Side-chain replacements in a minibinder designed against acylphosphatase

The target was an acylphosphatase from Pseudomonadota.

Target sequence: MAAARFWISGKVQGVWFRASTCERAQELGLRGYARNLADGRVEVLAAGDADALDSLDAWLQHGPPQARVASVRREAAGEDESGPGFTVG

Starting binder sequence: MDFSGLSAKQVKELVIALARDPNGAETFRELKRSFYDPEIVAQYSEGELYFIDEALDLFFRLR

Structure prediction before any mutation:
């Protein structure tokens, strides 16, 4: 069990990024959330199996087809920062 | 299922109905993925696309 926080930059709001991330994260069995930030980025907190976190990380590099991801920053996070399930914040 | 022709408001109403339906997840996935088609996206203004973006999130907030 591990946790990570991601910040996704680019054309990532208005392109179903959060809903698509929630779907992918739930398929991977991850807890956490995805939320839009006021500066135009998306923030993702995910907790679960380390292999699942790496799979989510790889998916976030592209996002849904309408997104144009410029960069993804990843930092370790505490597992207690997430509640049950994966939601949109 | 063909989701073309829905207004942004109708998309939101459909998402809410699907969130309340215990069998709605597959239809919701189909609805969300229809917005991967650039011809569908082209039918909406930028403001409507942001509205739809928020509306799609409701599925995960309501379940």
């Amino acid at each position: 069990m591990a946790a990570a926080r991601f910040w996704i930059s680019g054309k990532v709001q208005g392109v179903w990024f959060r809903a698509s991330t929630c779907e992918r994260a739930q398929e991977l069995g991850l807890r956490g959330y995805a939320r839009n930030l006021a500066d135009g980025r998306v923030e993702v907190l995910a907790a679960g199996d380390a292999d699942a976190l790496d799979s989510l990380d790889a998916w976030l590099q592209h996002g849904p087809p309408q997104a144009r991801v410029a960069s993804v920053r990843r930092e370790a996070a505490g597992e207690d920062e997430s509640g049950p399930g994966f939601t949109v914040g | 299922m063909d989701f073309s022709g829905l207004s942004a408001k109708q998309v939101k109403e459909l998402v809410i109905a699907l969130a309340r339906d215990p069998n709605g997840a597959e239809t919701f996935r189909e609805l969300k993925r229809s917005f991967y088609d650039p011809e569908i996206v082209a039918q909406y203004s930028e403001g409507e696309l942001y509205f739809i973006d928020e509306a799609l999130d409701l599925f995960f907030r309501l379940r």

All structures were computed, and every effect on binding is a prediction drawn from them, not a measurement.

The first variant carried Phe28Tyr in helix 2 of the binder, where the phenylalanine had no consistent contact with the target. The replacement improved predicted binding, and this variant became the parent, the best design so far and the basis for further changes. Tyr28 only grazed target Ala19, and binder Lys32 lost its contact with target Ser20. These small differences did not explain the gain.

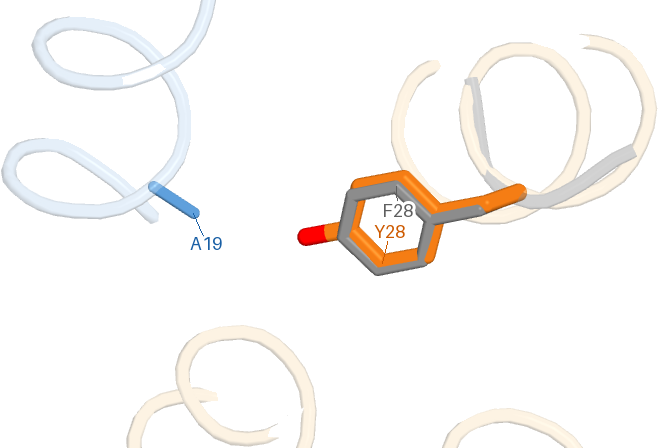
Phe28Tyr beside target Ala19, with the old side chain in gray, the new one in orange and the target's residues in blue. These views use one predicted model apiece and draw its polar contacts as dashes; the text counts only contacts that most of the models share.

Arg33His was then made in helix 2, where the arginine formed a salt bridge with target Glu23. The computed outcome was essentially no change, and the parent was kept. His33 formed a hydrogen bond to the same glutamate, which suggested that a shorter polar side chain could stand in for the charge pair.

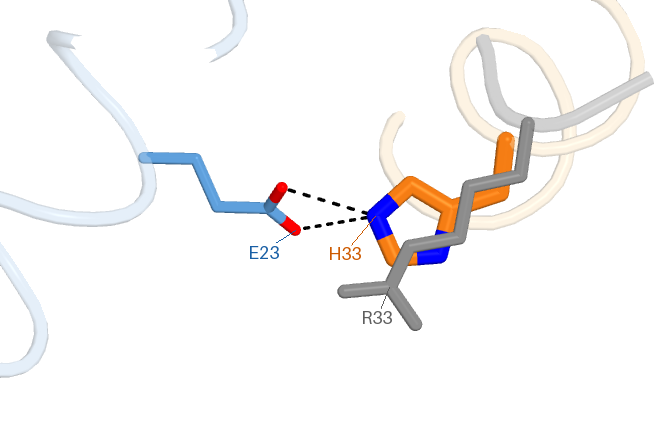
Arg33His and target Glu23.

Asp53Trp replaced a helix 4 aspartate that lay against target Gly14 and Trp16, hydrogen-bonded to their backbone and paired with target Arg18. Set against the parent, this variant was predicted to be a far weaker binder and was dropped. It could not be placed reliably on the target. A bulky indole probably could not fit so close to the target loop, nor could it accept hydrogen bonds as the carboxylate had.

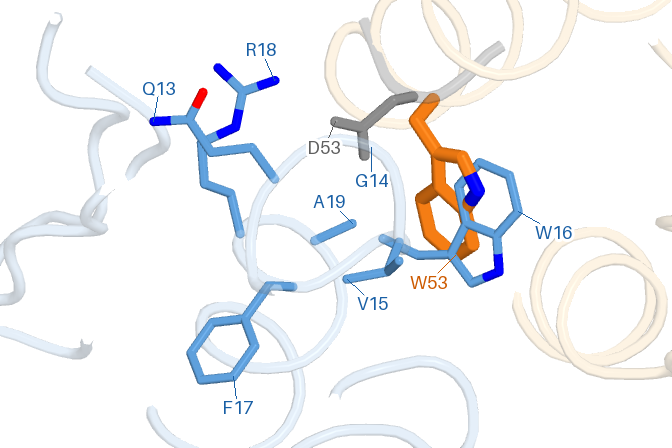
Asp53Trp laid onto the parent's pose, with target residues Gln13 through Ala19.

Gln10Glu/Arg33His combined a change at a helix 1 glutamine that had no stable target contact with the earlier replacement of the arginine paired with target Glu23. The pair improved modelled binding, and both replacements were carried forward. His33 again hydrogen-bonded to target Glu23, Glu10 made no lasting contact, and binder Phe60 no longer touched Glu23. Because Arg33His alone had been neutral, the gain seemed to depend on Gln10Glu, by itself or together with the histidine, although the contacts offered no reason for it.

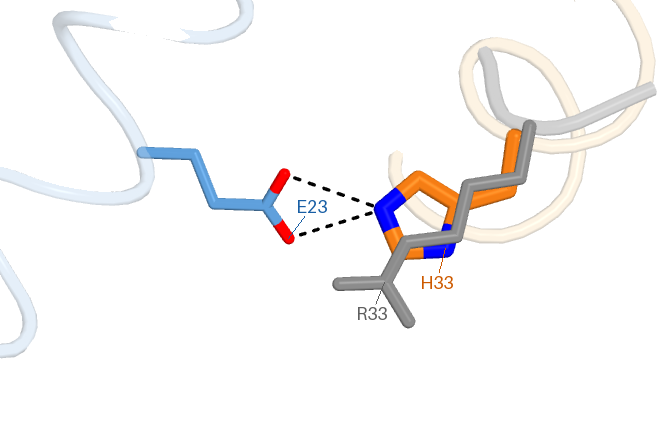
Arg33His in the Gln10Glu/Arg33His variant, with target Glu23.

Tyr36Gln was introduced in helix 2. The tyrosine rested against target Trp16, Pro64 and Pro65, hydrogen-bonded to target Ser20 and made a backbone hydrogen bond to target Gln66. The predicted outcome was a large decline, and the parent stood. Gln36 kept only the Pro65 contact and the backbone bond, while binder Lys32 lost its packing against target Glu23 and binder His33 its hydrogen bond there. A flexible amide was probably a poor substitute for an aromatic ring on a surface of tryptophan and proline.

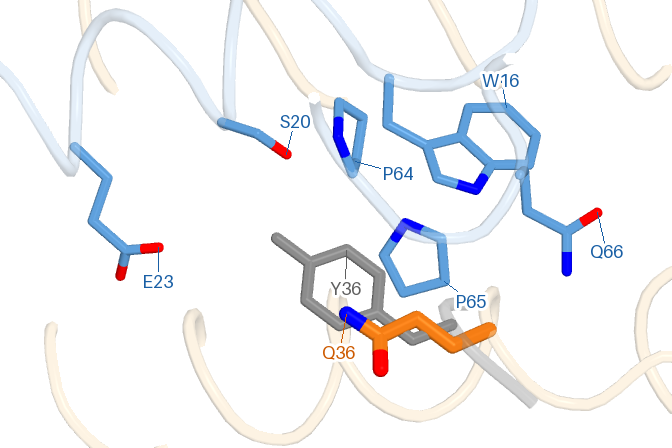
Tyr36Gln with target Trp16, Ser20, Glu23, Pro64, Pro65 and Gln66.

Phe60Arg altered a helix 4 residue that covered target Ala19, Cys22, Gln26 and Val88. Compared with the parent, the variant was a much weaker binder in the model and was not retained. Arg60 made only a hydrogen bond to Gln26. Binder Tyr50 lost contact with target Gln13 and Gly14, although binder Val41 now reached target Trp16. The likely cost was the exchange of a ring suited to this largely nonpolar patch for a charged group that prefers water.

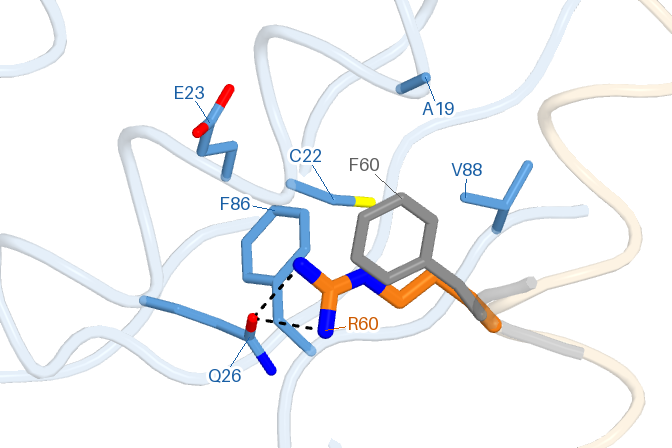
Phe60Arg with target Ala19, Cys22, Glu23, Gln26, Phe86 and Val88.

Leu49Trp enlarged a helix 4 leucine that sat against target Trp16. It severely impaired predicted binding and was set aside. No dependable bound arrangement emerged, so the new contacts could not be read. The space beside the target's tryptophan may have been too small for a second indole.

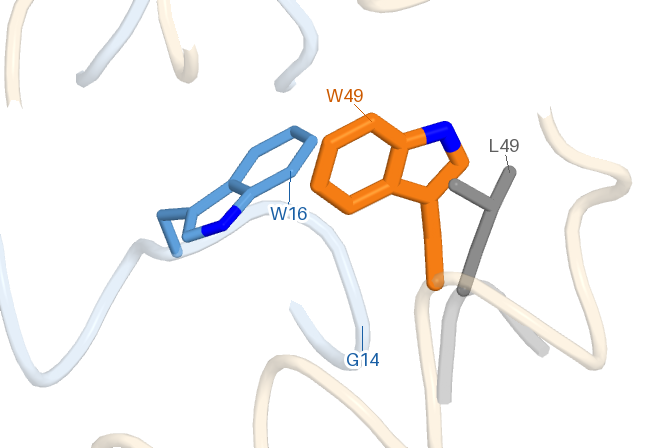
Leu49Trp with target Gly14 and Trp16.

Asp57Pro was made further along helix 4, where the aspartate touched target Arg18 and Val88, formed a salt bridge with Arg18 and hydrogen-bonded to the backbone of target Ala19. The result was a steep fall in computed binding, and the parent was unchanged. Pro57 touched only Val88. Binder Phe60 lost its own contact with that valine, and the packing of binder Lys32 and the hydrogen bond of binder His33 at target Glu23 also disappeared. Proline lacks the amide hydrogen that a helix needs, and these wider losses were consistent with a distorted backbone.

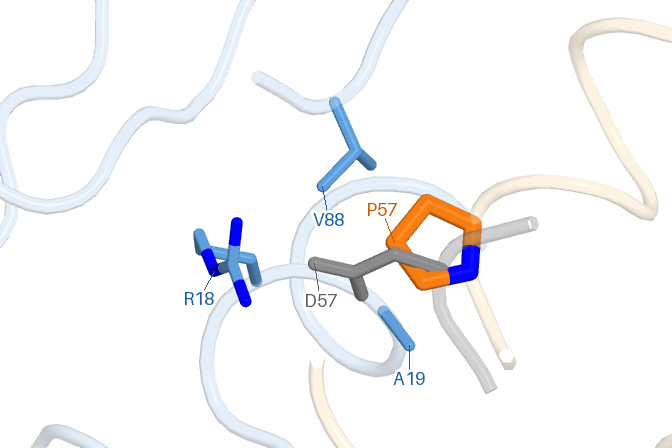
Asp57Pro with target Arg18, Ala19 and Val88.

Tyr28Val/Glu46Asp changed the helix 2 tyrosine that grazed target Ala19 and a helix 4 glutamate with no regular target contact. Relative to the parent, this variant was expected to bind far more weakly and was discarded. Its position on the target was uncertain. Valine and aspartate both favor helices less than the residues they replaced, so the binder's fold may have suffered, but the effect could not be assigned to either replacement.

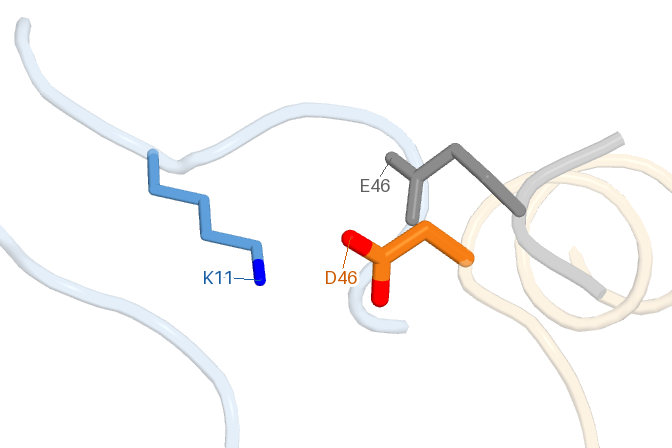
Glu46Asp in the Tyr28Val/Glu46Asp variant, with target Lys11.

Ile52Phe exchanged a helix 4 isoleucine in contact with target Trp16 for an aromatic residue. The replacement greatly weakened modelled binding and was not adopted. Despite its size, Phe52 only brushed Trp16. Binder Phe60 gained contact with target Glu23 and binder Arg61 with target Val88, while binder Lys32 stopped packing against Glu23. Nonpolar character alone appeared insufficient here, with the branched isoleucine fitting the indole better than a flat ring did.

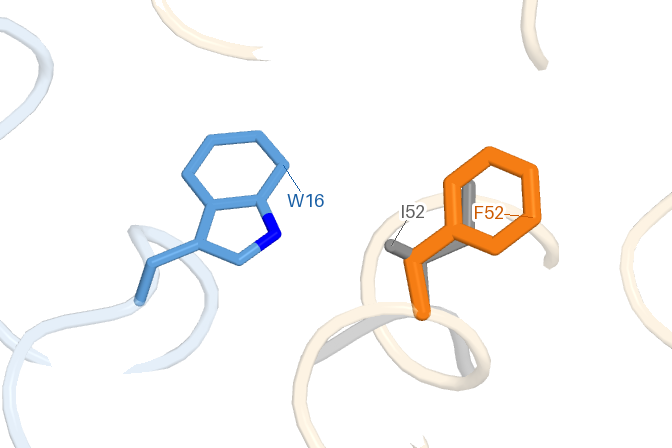
Ile52Phe and target Trp16.

The next variant carried Arg20Lys/Phe35Ala. Binder Arg20, in helix 1, had no persistent target contact, whereas Phe35, in helix 2, leaned on target Trp16 and made a backbone hydrogen bond to it. The predicted outcome was a large loss of binding, and neither replacement was kept. The complex could not be modelled with confidence. Removal of the ring beside Trp16 was the more plausible cause, although the two replacements were not tested separately.

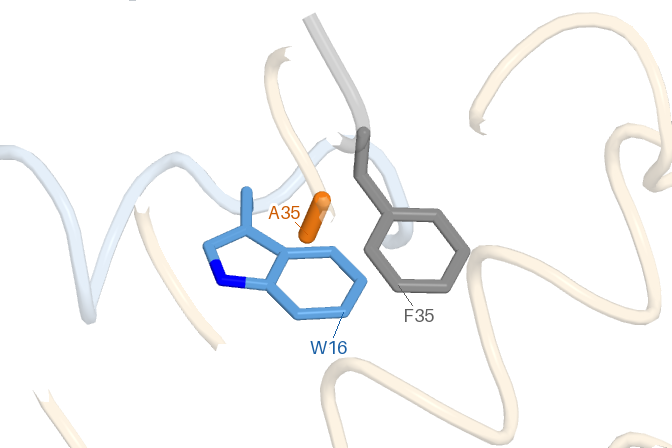
Phe35Ala in the Arg20Lys/Phe35Ala variant, with target Trp16.

Lys32Leu replaced a helix 2 lysine that lay against target Ala19 and Glu23 and formed a salt bridge with the latter. Set against the parent, the variant was predicted to be a far stronger binder, and it became the new parent. Leu32 touched the same residues without the salt bridge. Binder His33 and Phe60 now also packed against target Glu23, and binder Arg61 against target Val88, while binder Tyr50 lost target Gln13. Leucine probably covered this part of the target helix without the cost of stripping water from a charge, and may have let its neighbors settle closer.

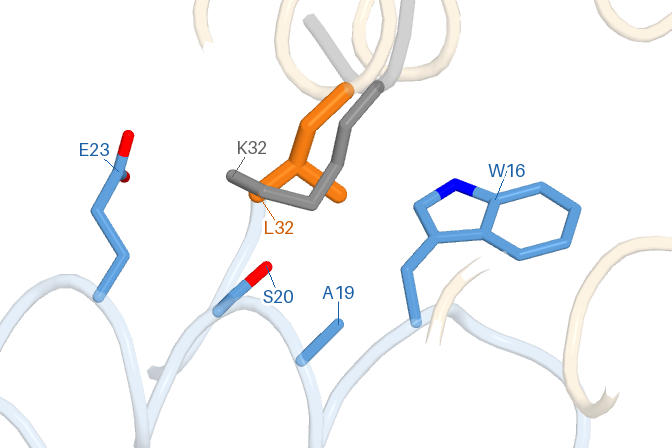
Lys32Leu with target Trp16, Ala19, Ser20 and Glu23.

Phe35Arg/Tyr50His changed the phenylalanine beside target Trp16 together with a helix 4 tyrosine that touched target Gly14. The combination sharply impaired computed binding and was dropped. Arg35 still lay against Trp16 but lacked the backbone hydrogen bond, and His50 had no stable contact with the target. Either loss could have loosened the hold on this target loop, and their shares could not be separated.

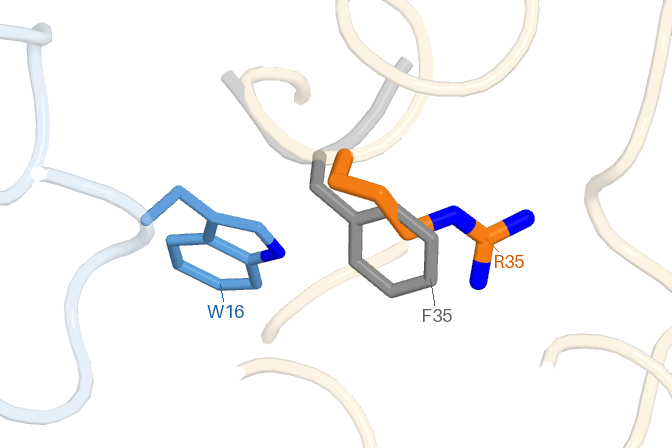
Phe35Arg in the Phe35Arg/Tyr50His variant, with target Trp16.

Leu56Lys was made at another helix 4 residue that packed against target Trp16. The outcome for predicted binding was a large decline, so the parent remained. Lys56 still contacted Trp16, and binder Tyr50 regained target Gln13, so no lost contact accounted for the result. The likelier explanation was the cost of placing a charged amine among the nonpolar side chains around the indole.

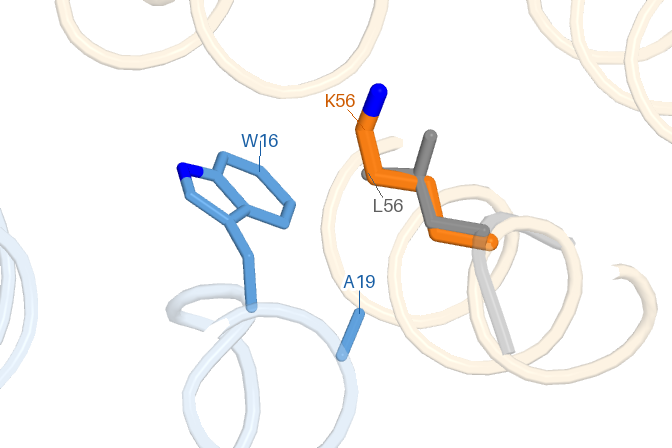
Leu56Lys with target Trp16 and Ala19.

Ile52Glu returned to the isoleucine that rested on target Trp16. This variant was modelled as a much weaker binder than the parent and was not carried forward. It had no well-defined placement on the target. A carboxylate was presumably ill suited to these nonpolar surroundings, and together with Ile52Phe the result suggested that the position depended on both hydrophobicity and shape.

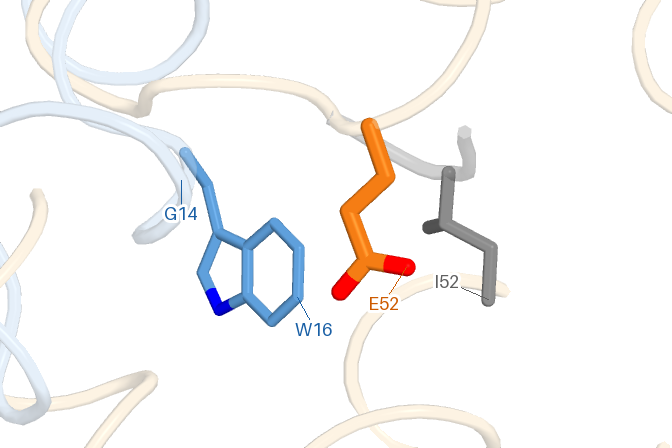
Ile52Glu laid onto the parent's pose, with target Gly14 and Trp16.

Asp57Ser shortened the aspartate that engaged target Arg18, Val88 and the backbone of Ala19. The replacement left predicted binding about where it was, and the parent was kept. Ser57 retained only the Val88 contact, and binder Tyr50 again reached target Gln13. The salt bridge and hydrogen bond of Asp57 therefore seemed to bring little net benefit. Serine gave up the same direct contacts as proline had, which supported backbone disruption as the reason for the earlier decline.

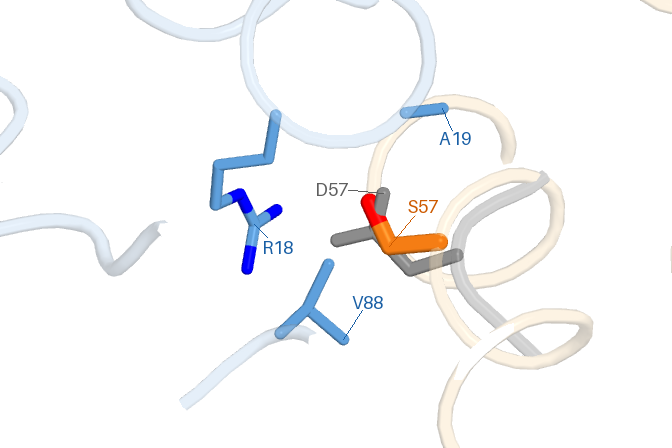
Asp57Ser with target Arg18, Ala19 and Val88.

Asp53Glu added a methylene group to the aspartate that bonded to the backbone of target Gly14 and Trp16 and paired with target Arg18. The computed outcome was no appreciable change, and the aspartate stayed. Glu53 still touched Gly14 and Trp16 and kept the hydrogen bond to Trp16, but lost the bond to Gly14 and the salt bridge. Binder Phe35 gained a backbone hydrogen bond to target Gln66, and binder Tyr50 left target Gly14. In light of Asp53Trp, a modestly sized acceptor at the target loop appeared to matter more than pairing with Arg18.

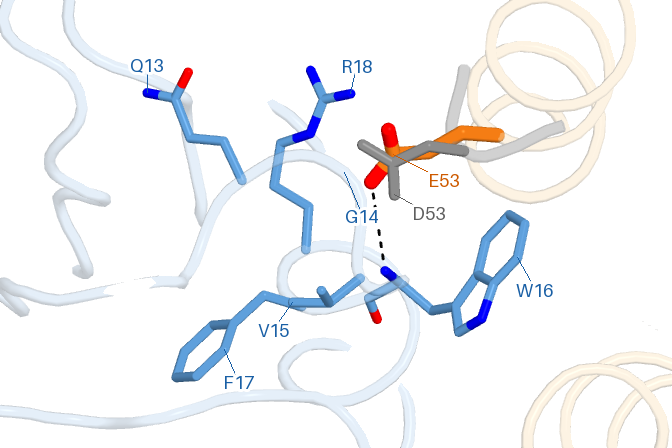
Asp53Glu with target residues Gln13 through Arg18.

Tyr36Met replaced the tyrosine that spanned target Trp16, Pro64 and Pro65 and bonded to target Ser20 and Gln66. Compared with the parent, the variant was a weaker predicted binder and was set aside. Met36 preserved the nonpolar contacts and the backbone bond to Gln66 but not the hydrogen bond to Ser20, and binder Tyr50 picked up target Gln13. The decline was milder than that of Tyr36Gln in an earlier parent, suggesting that nonpolar packing supplied much of the tyrosine's value and that its hydroxyl or ring shape supplied the rest.

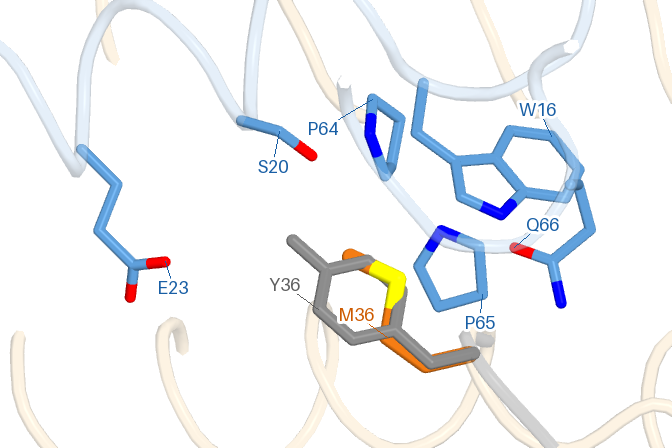
Tyr36Met with target Trp16, Ser20, Glu23, Pro64, Pro65 and Gln66.

Leu32Glu placed an acid where the leucine had covered target Ala19 and Glu23. It greatly impaired modelled binding, and the parent was retained. Glu32 hydrogen-bonded to the side chain and backbone of target Ser20 but sat close to the negative charge of target Glu23, while binder Tyr50 regained target Gln13. Repulsion and lost nonpolar packing probably outweighed the new bonds. Leucine had thus been favored over a charged residue of either sign at this position.

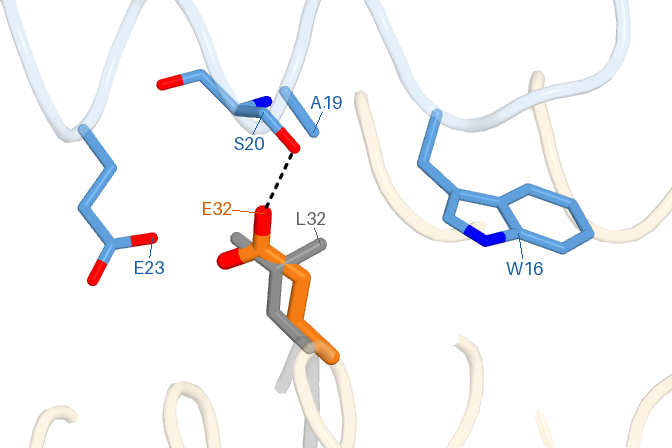
Leu32Glu with target Trp16, Ala19, Ser20 and Glu23.

The best design overall carried Gln10Glu/Phe28Tyr/Lys32Leu/Arg33His. It was predicted to bind far better than the starting design, and its interface was modelled with confidence.

Final binder sequence: MDFSGLSAKEVKELVIALARDPNGAETYRELLHSFYDPEIVAQYSEGELYFIDEALDLFFRLR

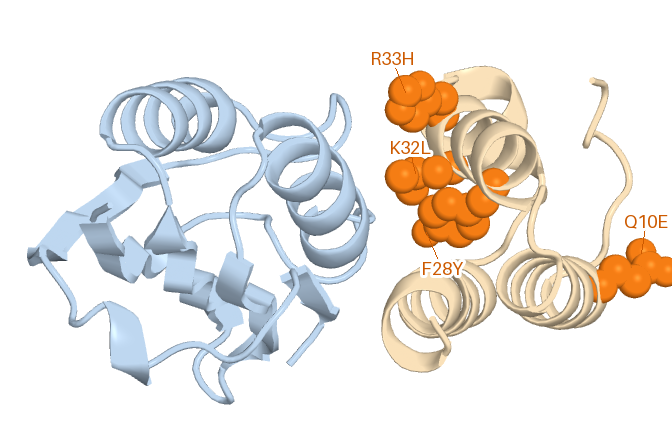
The final complex, with the target in pale blue, the binder in pale orange and the side chains that differ from the start as orange spheres.

Taken together, the predictions favored a binder whose helices 2 and 4 surrounded target Trp16 with closely fitting nonpolar side chains. This meant aliphatic residues at binder Leu49, Ile52 and Leu56, probably an aromatic ring at Phe35, and a tyrosine at position 36 that also reached target Pro64, Pro65 and Ser20. On the target helix bearing Ala19 and Glu23, they favored hydrophobic cover from binder Leu32 and Phe60, even at the price of a salt bridge. Either aspartate or glutamate served at binder position 53 to engage the backbone of the target loop, whereas the salt bridges from binder positions 33, 53 and 57 each appeared dispensable. Binder Tyr28 and Glu10, the latter tested only alongside His33, were favored for reasons the contacts did not reveal. The changes to avoid in the binder, by these predictions, were charge at positions 32, 52, 56 and 60, bulky aromatic rings at 49, 52 and 53, loss of the tyrosine at 36, and proline at 57 within helix 4.